# Design review: a nanobody against a Micrococcus DUF4352 protein

The target was a DUF4352 domain-containing protein from Micrococcus, and the sequence used may be just one domain of it.

Target sequence: MAGLTTPDGESLIEFTINDISTEVTCTEPDPTAPENGSLVALEAELEVFPGADDQYVDGEILNGGRFRFIGEDGETFSGDLATLATYSCIPIADLLKTDIGEGEKSSGVILLDVPAESGVLLLEEPMSGNKWEWEL

Starting nanobody (VHH): EVQLVESGGGLVQAGGSLRLSCAASGFTDNNRHPTWYRQAPGKEREWVAAILPGDLIFYADSVKGRFTISRDNSKNTVYLQMNSLKPEDTAVYYCNVRTGDPELEEDNYWGQGTQVTVSS

Predicted starting complex, target first:
Amino acid sequence: MAGLTTPDGESLIEFTINDISTEVTCTEPDPTAPENGSLVALEAELEVFPGADDQYVDGEILNGGRFRFIGEDGETFSGDLATLATYSCIPIADLLKTDIGEGEKSSGVILLDVPAESGVLLLEEPMSGNKWEWEL
Amino acid sequence: EVQLVESGGGLVQAGGSLRLSCAASGFTDNNRHPTWYRQAPGKEREWVAAILPGDLIFYADSVKGRFTISRDNSKNTVYLQMNSLKPEDTAVYYCNVRTGDPELEEDNYWGQGTQVTVSS
């Protein structure tokens, strides 16, 4: 369980990464090859609570474009992890829906196009400076 | 029944322009993510331009700066504006739409293609 709260501790956004896999098999016909290297799948749950709009936060915190990759050598990869490959591999309906608002929740898969199968995924929320990391 | 119909192809001299259209019918919502592909004789089909969830727009390096993908949801139509055309752009251009609409049996649809020929 991770998320954003008000200073009083009231939840604005909660999310959970339930599983991470580097062995992704595409089920869509004619999937696009990854641009950066290979795909990683995160099984995620996301909930946006009342009050989030007033604080200018929403479910896009989990948008695939918000993730960064740090290689085993400590170097941050400069490319985007959201690529055409991350949207053409499995049905769109199975991808995590992040364009949700207050009182909504979703579950699904976040696909990321990473340069290596080992390293660290980094998610940073720019307003609060909160950071979350997952080892691959 | 879902249908995608491409139009706007033709013969054009190098340096010219064409505008392709992909008219969509049979979709029940606007949850559509179009990609233009092309296939030249004897080559594999390759993606050219895409509009993905979050209105992210992607272009292949070979067309970046020359081609523009856009859409008009009120007309259920996707466009590909192709400028500064080169003979290497000669191909059949295909419209592809991926959808998250649960009411449809398929989530990936193709048009029949439209021929673009760029003479030197």
């Amino acid at each position: 369980m991770a998320g954003l709260t008000t200073p009083d501790g009231e939840s604005l956004i909660e999310f959970t990464i339930n599983d991470i896999s580097t062995e992704v098999t595409c089920t869509e016909p004619d999937p696009t090859a990854p641009e950066n290297g290979s795909l990683v799948a995160l099984e995620a749950e996301l909930e946006v609570f009342p009050g989030a709009d007033d604080q200018y936060v929403d479910g896009e915190i989990l948008n695939g474009g918000r993730f960064r990759f740090i290689g085993e050598d400590g170097e941050t990869f400069s490319g985007d992890l959201a690529t055409l490959a991350t949207y053409s591999c499995i049905p769109i309906a199975d991808l995590l829906k992040t364009d949700i608002g207050e009182g909504e929740k979703s579950s699904g898969v976040i696909l990321l196009d990473v340069p290596a199968e080992s390293g660290v995924l980094l998610l940073e929320e720019p307003m609060s400076g909160n950071k979350w990391e997952w080892e691959l | 029944e879902v249908q995608l119909v491409e139009s706007g192809g033709g013969l054009v001299q190098a340096g010219g322009s064409l505008r392709l259209s992909c008219a969509a019918s049979g979709f029940t919502d606007n949850n559509r993510h179009p990609t233009w592909y092309r296939q030249a004789p004897g080559k594999e089909r390759e993606w050219v331009a895409a509009i993905l969830p979050g209105d992210l727009i992607f272009y292949a390096d070979s067309v970046k700066g020359r081609f523009t993908i856009s859409r008009d949801n009120s007309k259920n139509t996707v466009y590909l504006q192709m400028n500064s055309l080169k003979p290497e752009d000669t191909a059949v251009y295909y419209c592809n739409v991926r959808t998250g609409d649960p009411e449809l049996e398929e989530d990936n649809y193709w048009g029949q293609g439209t021929q673009v020929t760029v003479s030197s």

The site centred on a largely helical stretch of the target carrying Leu84, Tyr87, Ser88, Ile92 and Ala93, with the loop residues Ala82, Thr83 and Pro91. Nearby lay an acidic loop containing Glu28, Pro29 and Asp30. Numbering is sequential along each chain and follows no antibody scheme. All structures and outcomes here are predictions, with no binding measurements behind them.

In the starting nanobody, His33 of CDR1 rested against target Ile92, and framework Trp47 against Leu84. In CDR2, Leu52 met target Leu84 and Tyr87, Pro53 met Tyr87, and Phe58 met Thr83. In CDR3, Arg98 lay against target Ser88, while Asp107 touched Pro91 and sat near the like-charged Glu28. Each mutant was built on and compared with the template, meaning the best design so far. All mutations were in the binder.

## CDR1 and CDR3 at the helical face and acidic loop

The first mutant combined His33 to Leu, Gly100 to Ala and Asn108 to Tyr, and it scored above the starting design. Leu33 kept the contact with target Ile92 and added Tyr87. Ala100 settled against target Ile92 and Ala93, which glycine had only grazed. Where Asn108 had skimmed target Glu28 and Pro29, Tyr108 lay against Pro29 and Asp30 and hydrogen-bonded to Asp30. Binder Arg98 also gained a hydrogen bond to the Pro29 backbone.

Nonpolar side chains suit the helical face, and aromatic rings stack well on proline, but no single mutation could be credited. All three were carried forward in the new template.

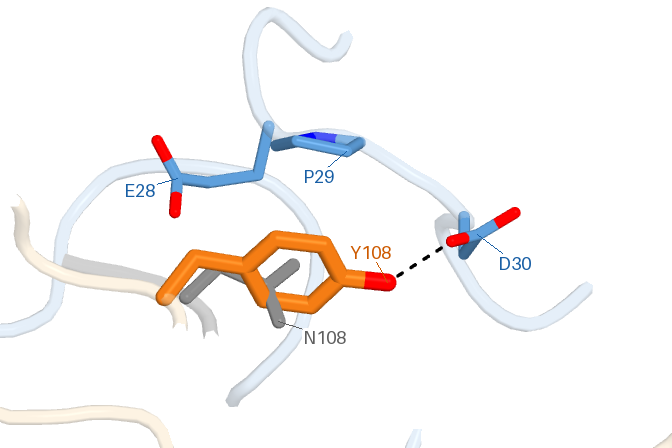
Asn108 to Tyr beside target Glu28, Pro29 and Asp30, with the old side chain gray, the new one orange and target residues blue. Dashes in these pictures mark polar contacts in a single prediction; only those that persist from model to model count as bonds in the text.

Ala100 to Gly with Tyr108 to Gly scored far below the template. No reliable binding pose emerged. The mutant lacked both the methyl group that had met target Ile92 and Ala93 and the ring that had met Pro29 and Asp30, and the glycines may also have loosened CDR3.

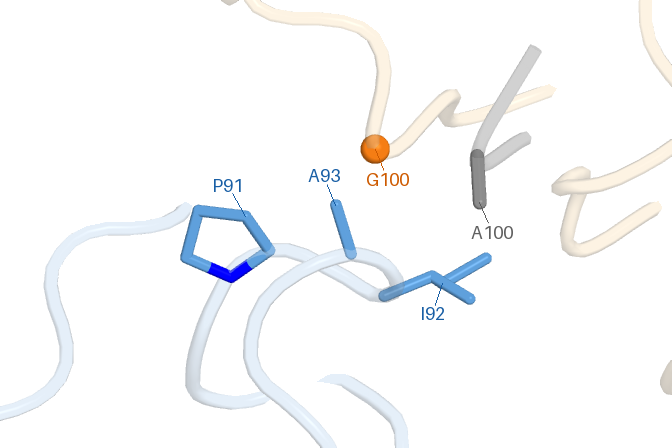
Ala100 to Gly, shown with target Pro91, Ile92 and Ala93.

Pairing Ala50 to Gly in CDR2 with Tyr108 to Phe gave a mutant that scored far below the template. It could not be placed on the target with confidence. Ala50 had touched target Leu84, so glycine may have left a gap there, while phenylalanine lacks the hydroxyl that presumably bonded to Asp30. This mutant alone could not separate the two effects.

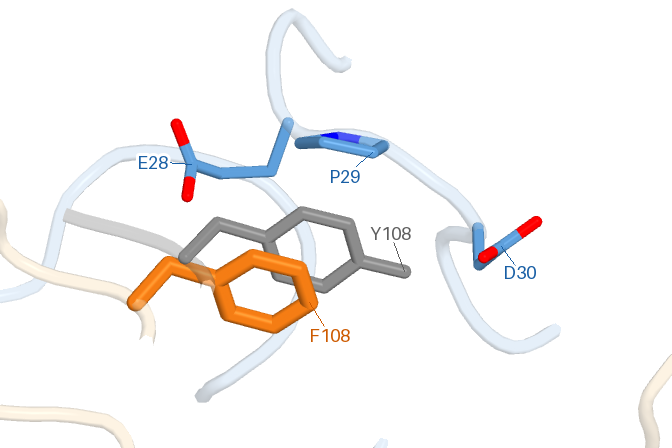
Tyr108 to Phe, shown with target Glu28, Pro29 and Asp30.

## CDR2 along target Ala82 to Tyr87

A mutant carrying Leu52 to Gly, Phe58 to Ile and Thr99 to Ser scored far below the template. Gly52 had no lasting contact in place of leucine's with target Leu84 and Tyr87. Ile58 kept target Thr83 and reached Leu84 and Tyr87, and binder Leu56 also met Tyr87. However, binder Leu33 lost Ile92 and Pro53 lost Tyr87. In CDR3, Ser99 only brushed target Ile92, as threonine had. The new packing apparently did not make up for what was lost, though the contacts did not explain so large a drop.

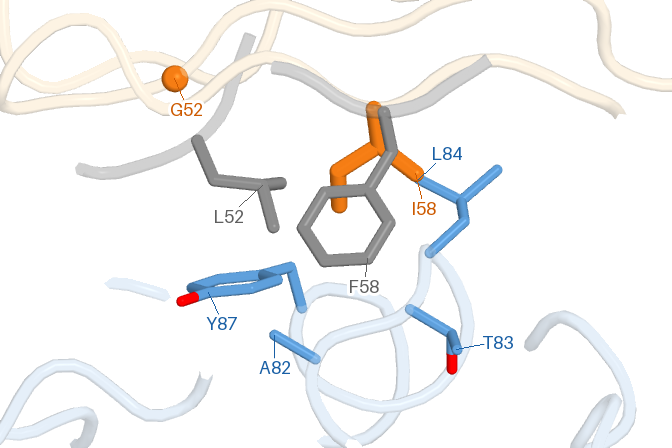
Phe58 to Ile and Leu52 to Gly near target Ala82, Thr83, Leu84 and Tyr87, with the old binder laid onto the new pose.

Leu56 to Asn, Phe58 to Leu and Tyr108 to Pro together scored far below the template. The pose was too uncertain to read. In the template, Leu56 had hardly reached target Ala82, and Phe58 had rested on Thr83. Proline at 108 could not reproduce tyrosine's hydrogen bond to target Asp30 and may have distorted the backbone, but the CDR2 mutations could also have contributed.

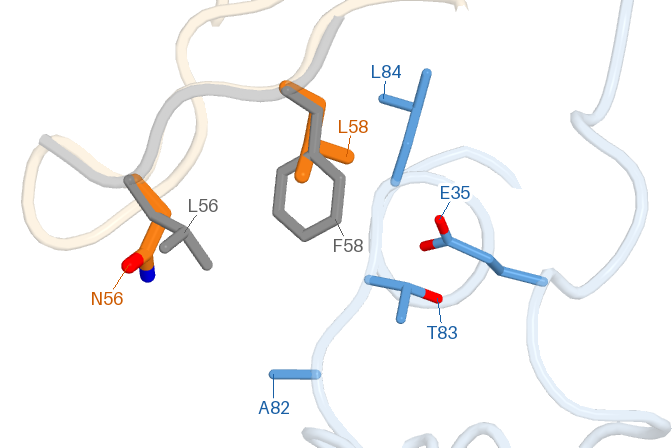
Phe58 to Leu and Leu56 to Asn near target Glu35, Ala82, Thr83 and Leu84, with the mutant laid onto the template's pose.

## Binder positions 33 and 108 and the surrounding interface

With Leu33 to Lys and Tyr108 to Ser, the design scored far below the template. No dependable complex was predicted. Lysine brought a charge to a position that had faced target Tyr87 and Ile92, where burying it would probably be costly. Serine offered no ring to cover Pro29.

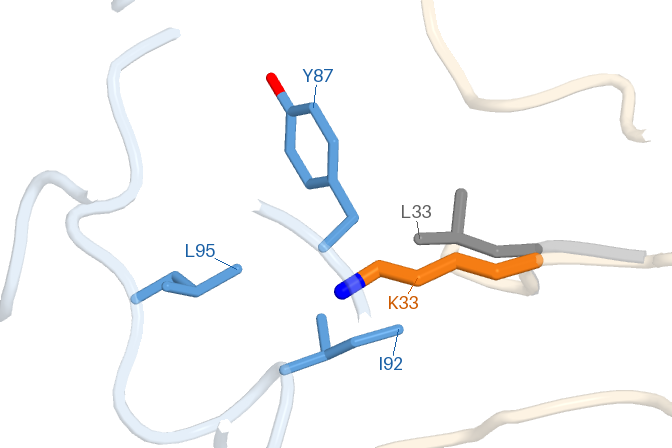
Leu33 to Lys near target Tyr87, Ile92 and Leu95, with the mutant laid onto the template's pose.

Tyr108 to Phe on its own scored below the template. The ring still lay on target Pro29, but its packing and hydrogen bond with Asp30 disappeared. Binder Arg98 also lost its hydrogen bond to the Asp30 backbone, while Leu52 picked up target Thr83. The hydroxyl therefore seemed to help hold CDR3 against the acidic loop. The drop was smaller than when Ala50 to Gly accompanied it, which suggested that losing Ala50 had its own cost.

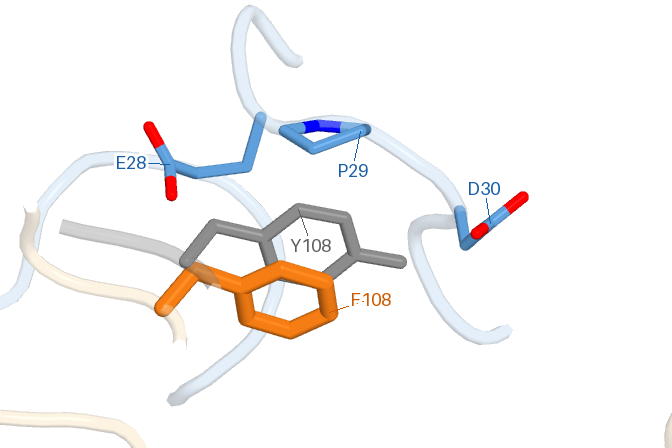
Tyr108 to Phe beside target Glu28, Pro29 and Asp30.

The combination of Leu33 to Val, Leu52 to Trp and Ala100 to Leu scored far below the template. It yielded no trustworthy pose. Valine shortened the reach toward target Tyr87 and Ile92, tryptophan added bulk by Leu84 and Tyr87, and leucine did the same by Ile92 and Ala93. All three positions stayed hydrophobic, so poor fit at one or more of them was a likely cause.

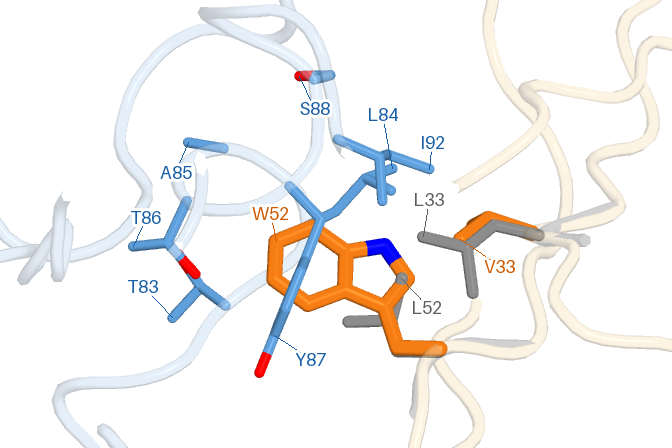
Leu52 to Trp and Leu33 to Val near target Thr83 through Ser88 and Ile92, with the mutant laid onto the template's pose.

Leu33 to His with Tyr108 to Ser scored below the template. His33 touched target Ile92 but not Tyr87, and Ser108 gave up Pro29 and Asp30 for a faint contact with Glu28. Binder Arg98 lost its salt bridge to Glu28 and its hydrogen bond to the Pro29 backbone, and Phe58 left target Thr83, although framework Arg45 formed a salt bridge with Asp30. This mutant differed from the earlier Lys33 and Ser108 mutant only at position 33, where histidine appeared better tolerated than lysine.

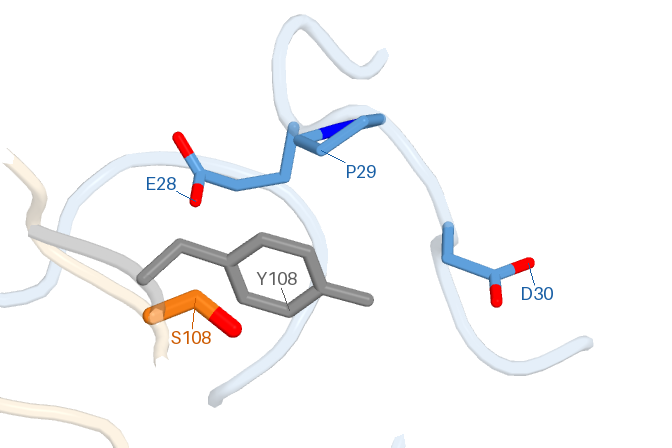
Tyr108 to Ser, shown with target Glu28, Pro29 and Asp30.

The single mutation Tyr108 to Gly scored far below the template. Removing the side chain that had engaged target Pro29 and Asp30 was enough to leave the pose unresolved. Phenylalanine had cost less, as had serine alongside His33, so glycine's backbone freedom may have added to the loss of contact.

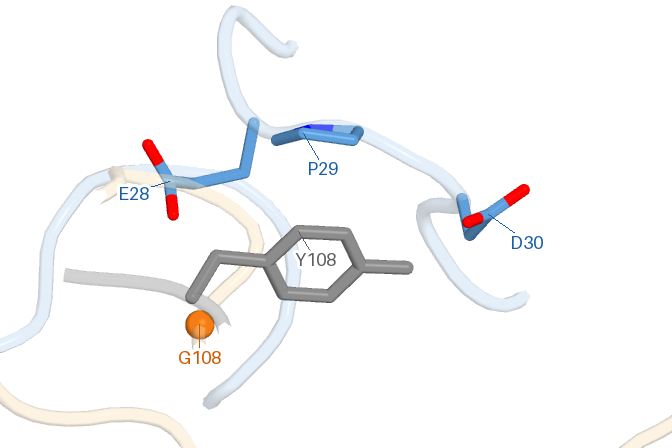
Tyr108 to Gly near target Glu28, Pro29 and Asp30, with the mutant laid onto the template's pose.

## The tip of CDR2

Gly54 to Arg scored above the template. Glycine had made no steady contact, whereas arginine reached target Glu60, in a helix, and Asp99, in a loop, and formed a salt bridge with Glu60. A long, positively charged side chain plausibly suited this acidic patch. Nearby packing shifted too: binder Leu56 gained target Tyr87 and Phe58 gained Leu84 and Tyr87, while Leu52 lost Leu84 and Pro53 lost Tyr87. The benefit belonged to this one mutation, whether through charge or repacking, and Arg54 joined the template.

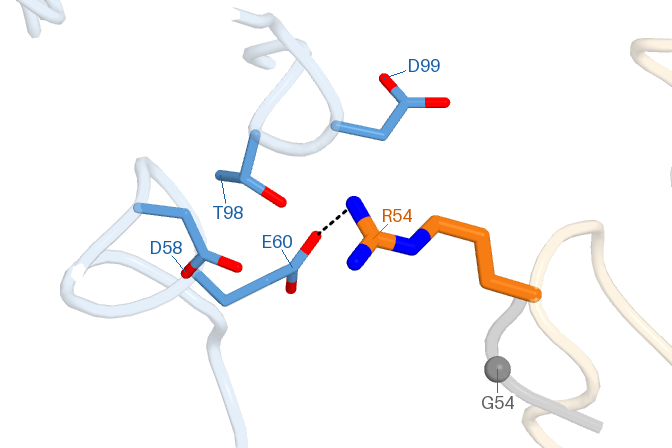
Gly54 to Arg, shown with target Asp58, Glu60, Thr98 and Asp99.

## CDR3 and CDR2 from target Glu28 to the helical face

Changing Arg98 to Lys, Thr99 to Ile and Ala100 to Val produced a mutant that scored far below the updated template. Its position on the target was uncertain. Arg98 had spanned the site, forming a salt bridge with target Glu28, hydrogen-bonding to the backbone of Pro29 and Asp30, and lying against Ser88 and Ile92. Lysine keeps the charge but probably could not reproduce that network without arginine's broad guanidinium group. The larger residues at 99 and 100 may also have crowded target Ile92.

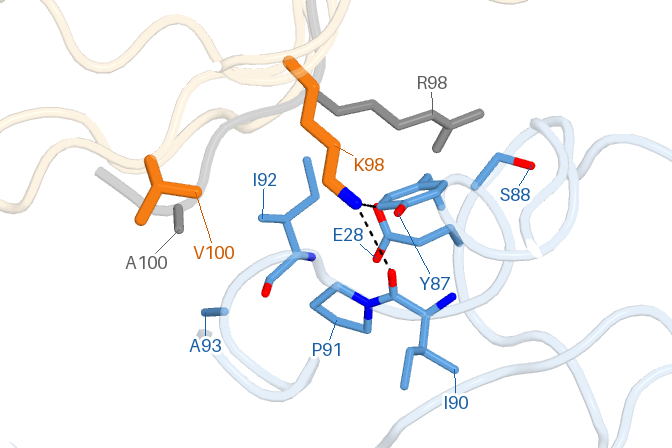
Arg98 to Lys and Ala100 to Val, shown with target Glu28, Tyr87, Ser88 and Ile90 through Ala93.

Phe58 to Leu with Arg98 to Asn scored far below the template, again without a convincing pose. Phe58 by then covered target Ala82, Thr83, Leu84 and Tyr87, a surface that leucine might fill less well. Asparagine lacked both the reach and the charge with which Arg98 had engaged the acidic loop. Either mutation, or both, could have been responsible.

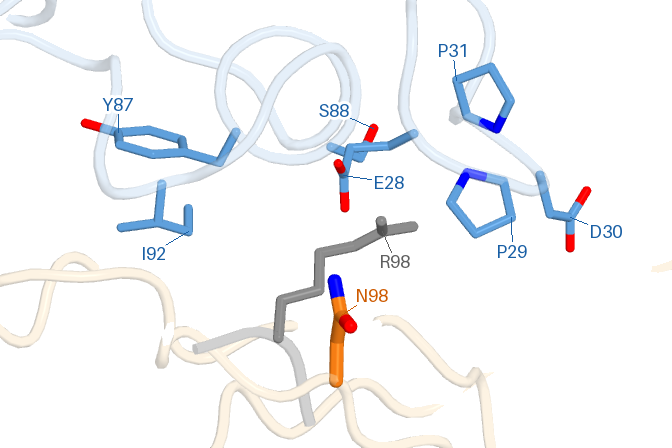
Arg98 to Asn, shown with target Glu28 through Pro31, Tyr87, Ser88 and Ile92.

The mutant with Leu52 to Ala and Asp107 to Asn scored above the template. Leu52 had by this stage been touching only target Tyr87, and alanine kept that contact. Asn107 made only glancing contact with target Glu28 and Pro91, but it removed a negative charge from beside Glu28. Relief of repulsion was a reasonable explanation, though neither mutation was tested alone. Both were carried forward.

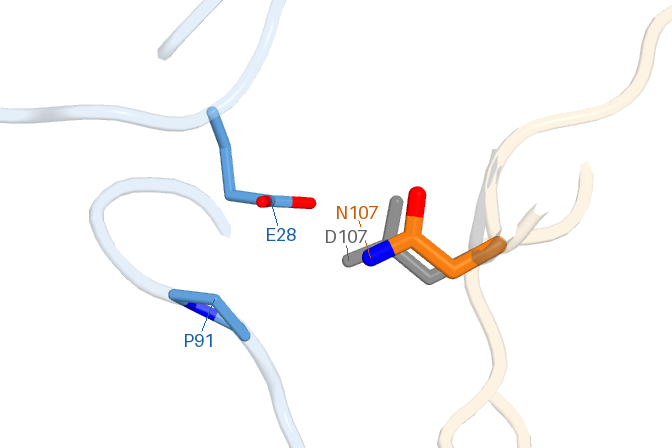
Asp107 to Asn beside target Glu28 and Pro91.

Thr99 to Pro with Tyr108 to His scored far below that template. His108 stayed on target Pro29 but lost the packing and hydrogen bond with Asp30, and Pro99 lost threonine's light contact with Ile92. Binder Ala100 came away from target Ile92 and Ala93, while Leu33 gained Ser88, Pro53 gained Ile92 and Pro102 gained Pro91. The pattern suggested a reshaped CDR3, although proline's share could not be separated from histidine's.

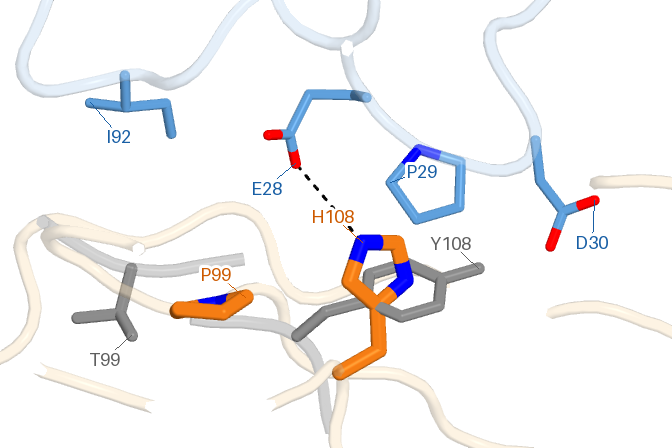
Tyr108 to His and Thr99 to Pro, shown with target Glu28, Pro29, Asp30 and Ile92.

## The whole interface

The best design overall carried His33 to Leu, Leu52 to Ala, Gly54 to Arg, Gly100 to Ala, Asp107 to Asn and Asn108 to Tyr. It scored far above the starting nanobody, and its interface was predicted with confidence.

Final sequence: EVQLVESGGGLVQAGGSLRLSCAASGFTDNNRLPTWYRQAPGKEREWVAAIAPRDLIFYADSVKGRFTISRDNSKNTVYLQMNSLKPEDTAVYYCNVRTADPELEENYYWGQGTQVTVSS

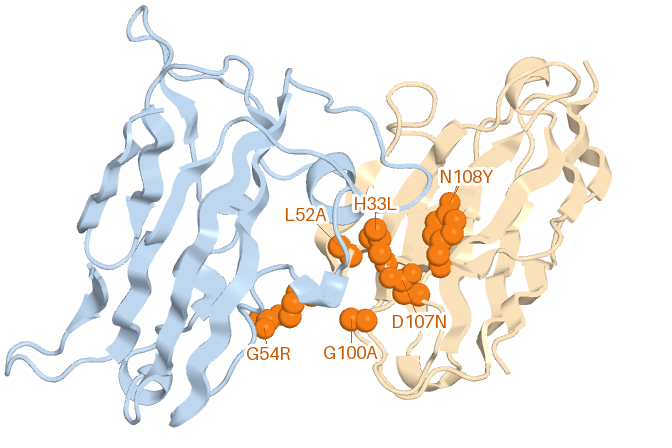
The final complex, with the target pale blue, the binder pale orange and side chains that differ from the start as orange spheres.

At the target's acidic loop, the predictions favored tyrosine at binder position 108, with a ring for Pro29 and a hydroxyl for Asp30. They also favored keeping Arg98 for Glu28 and the loop backbone, although it was only ever replaced alongside other mutations. At target Glu60 and Asp99, they favored arginine at position 54. Neutral Asn107 near Glu28 was preferred to aspartate, at least in company with Ala52.

On the helical face, the favored side chains were nonpolar and closely fitted. Binder Leu33 and Phe58 covered target Leu84 and Tyr87, supported by Trp47 and Ala50 on Leu84 and by Ala52 and Leu56 on Tyr87, while the small Ala100 met Ile92 and Ala93.

The clearest thing to avoid was replacing Tyr108, particularly with glycine. With less certainty, because they came in combinations, the predictions also disfavored lysine at 33, glycine at 50 or 52, smaller aliphatic residues at 58, proline at 99, and tryptophan at 52 or added bulk at 100.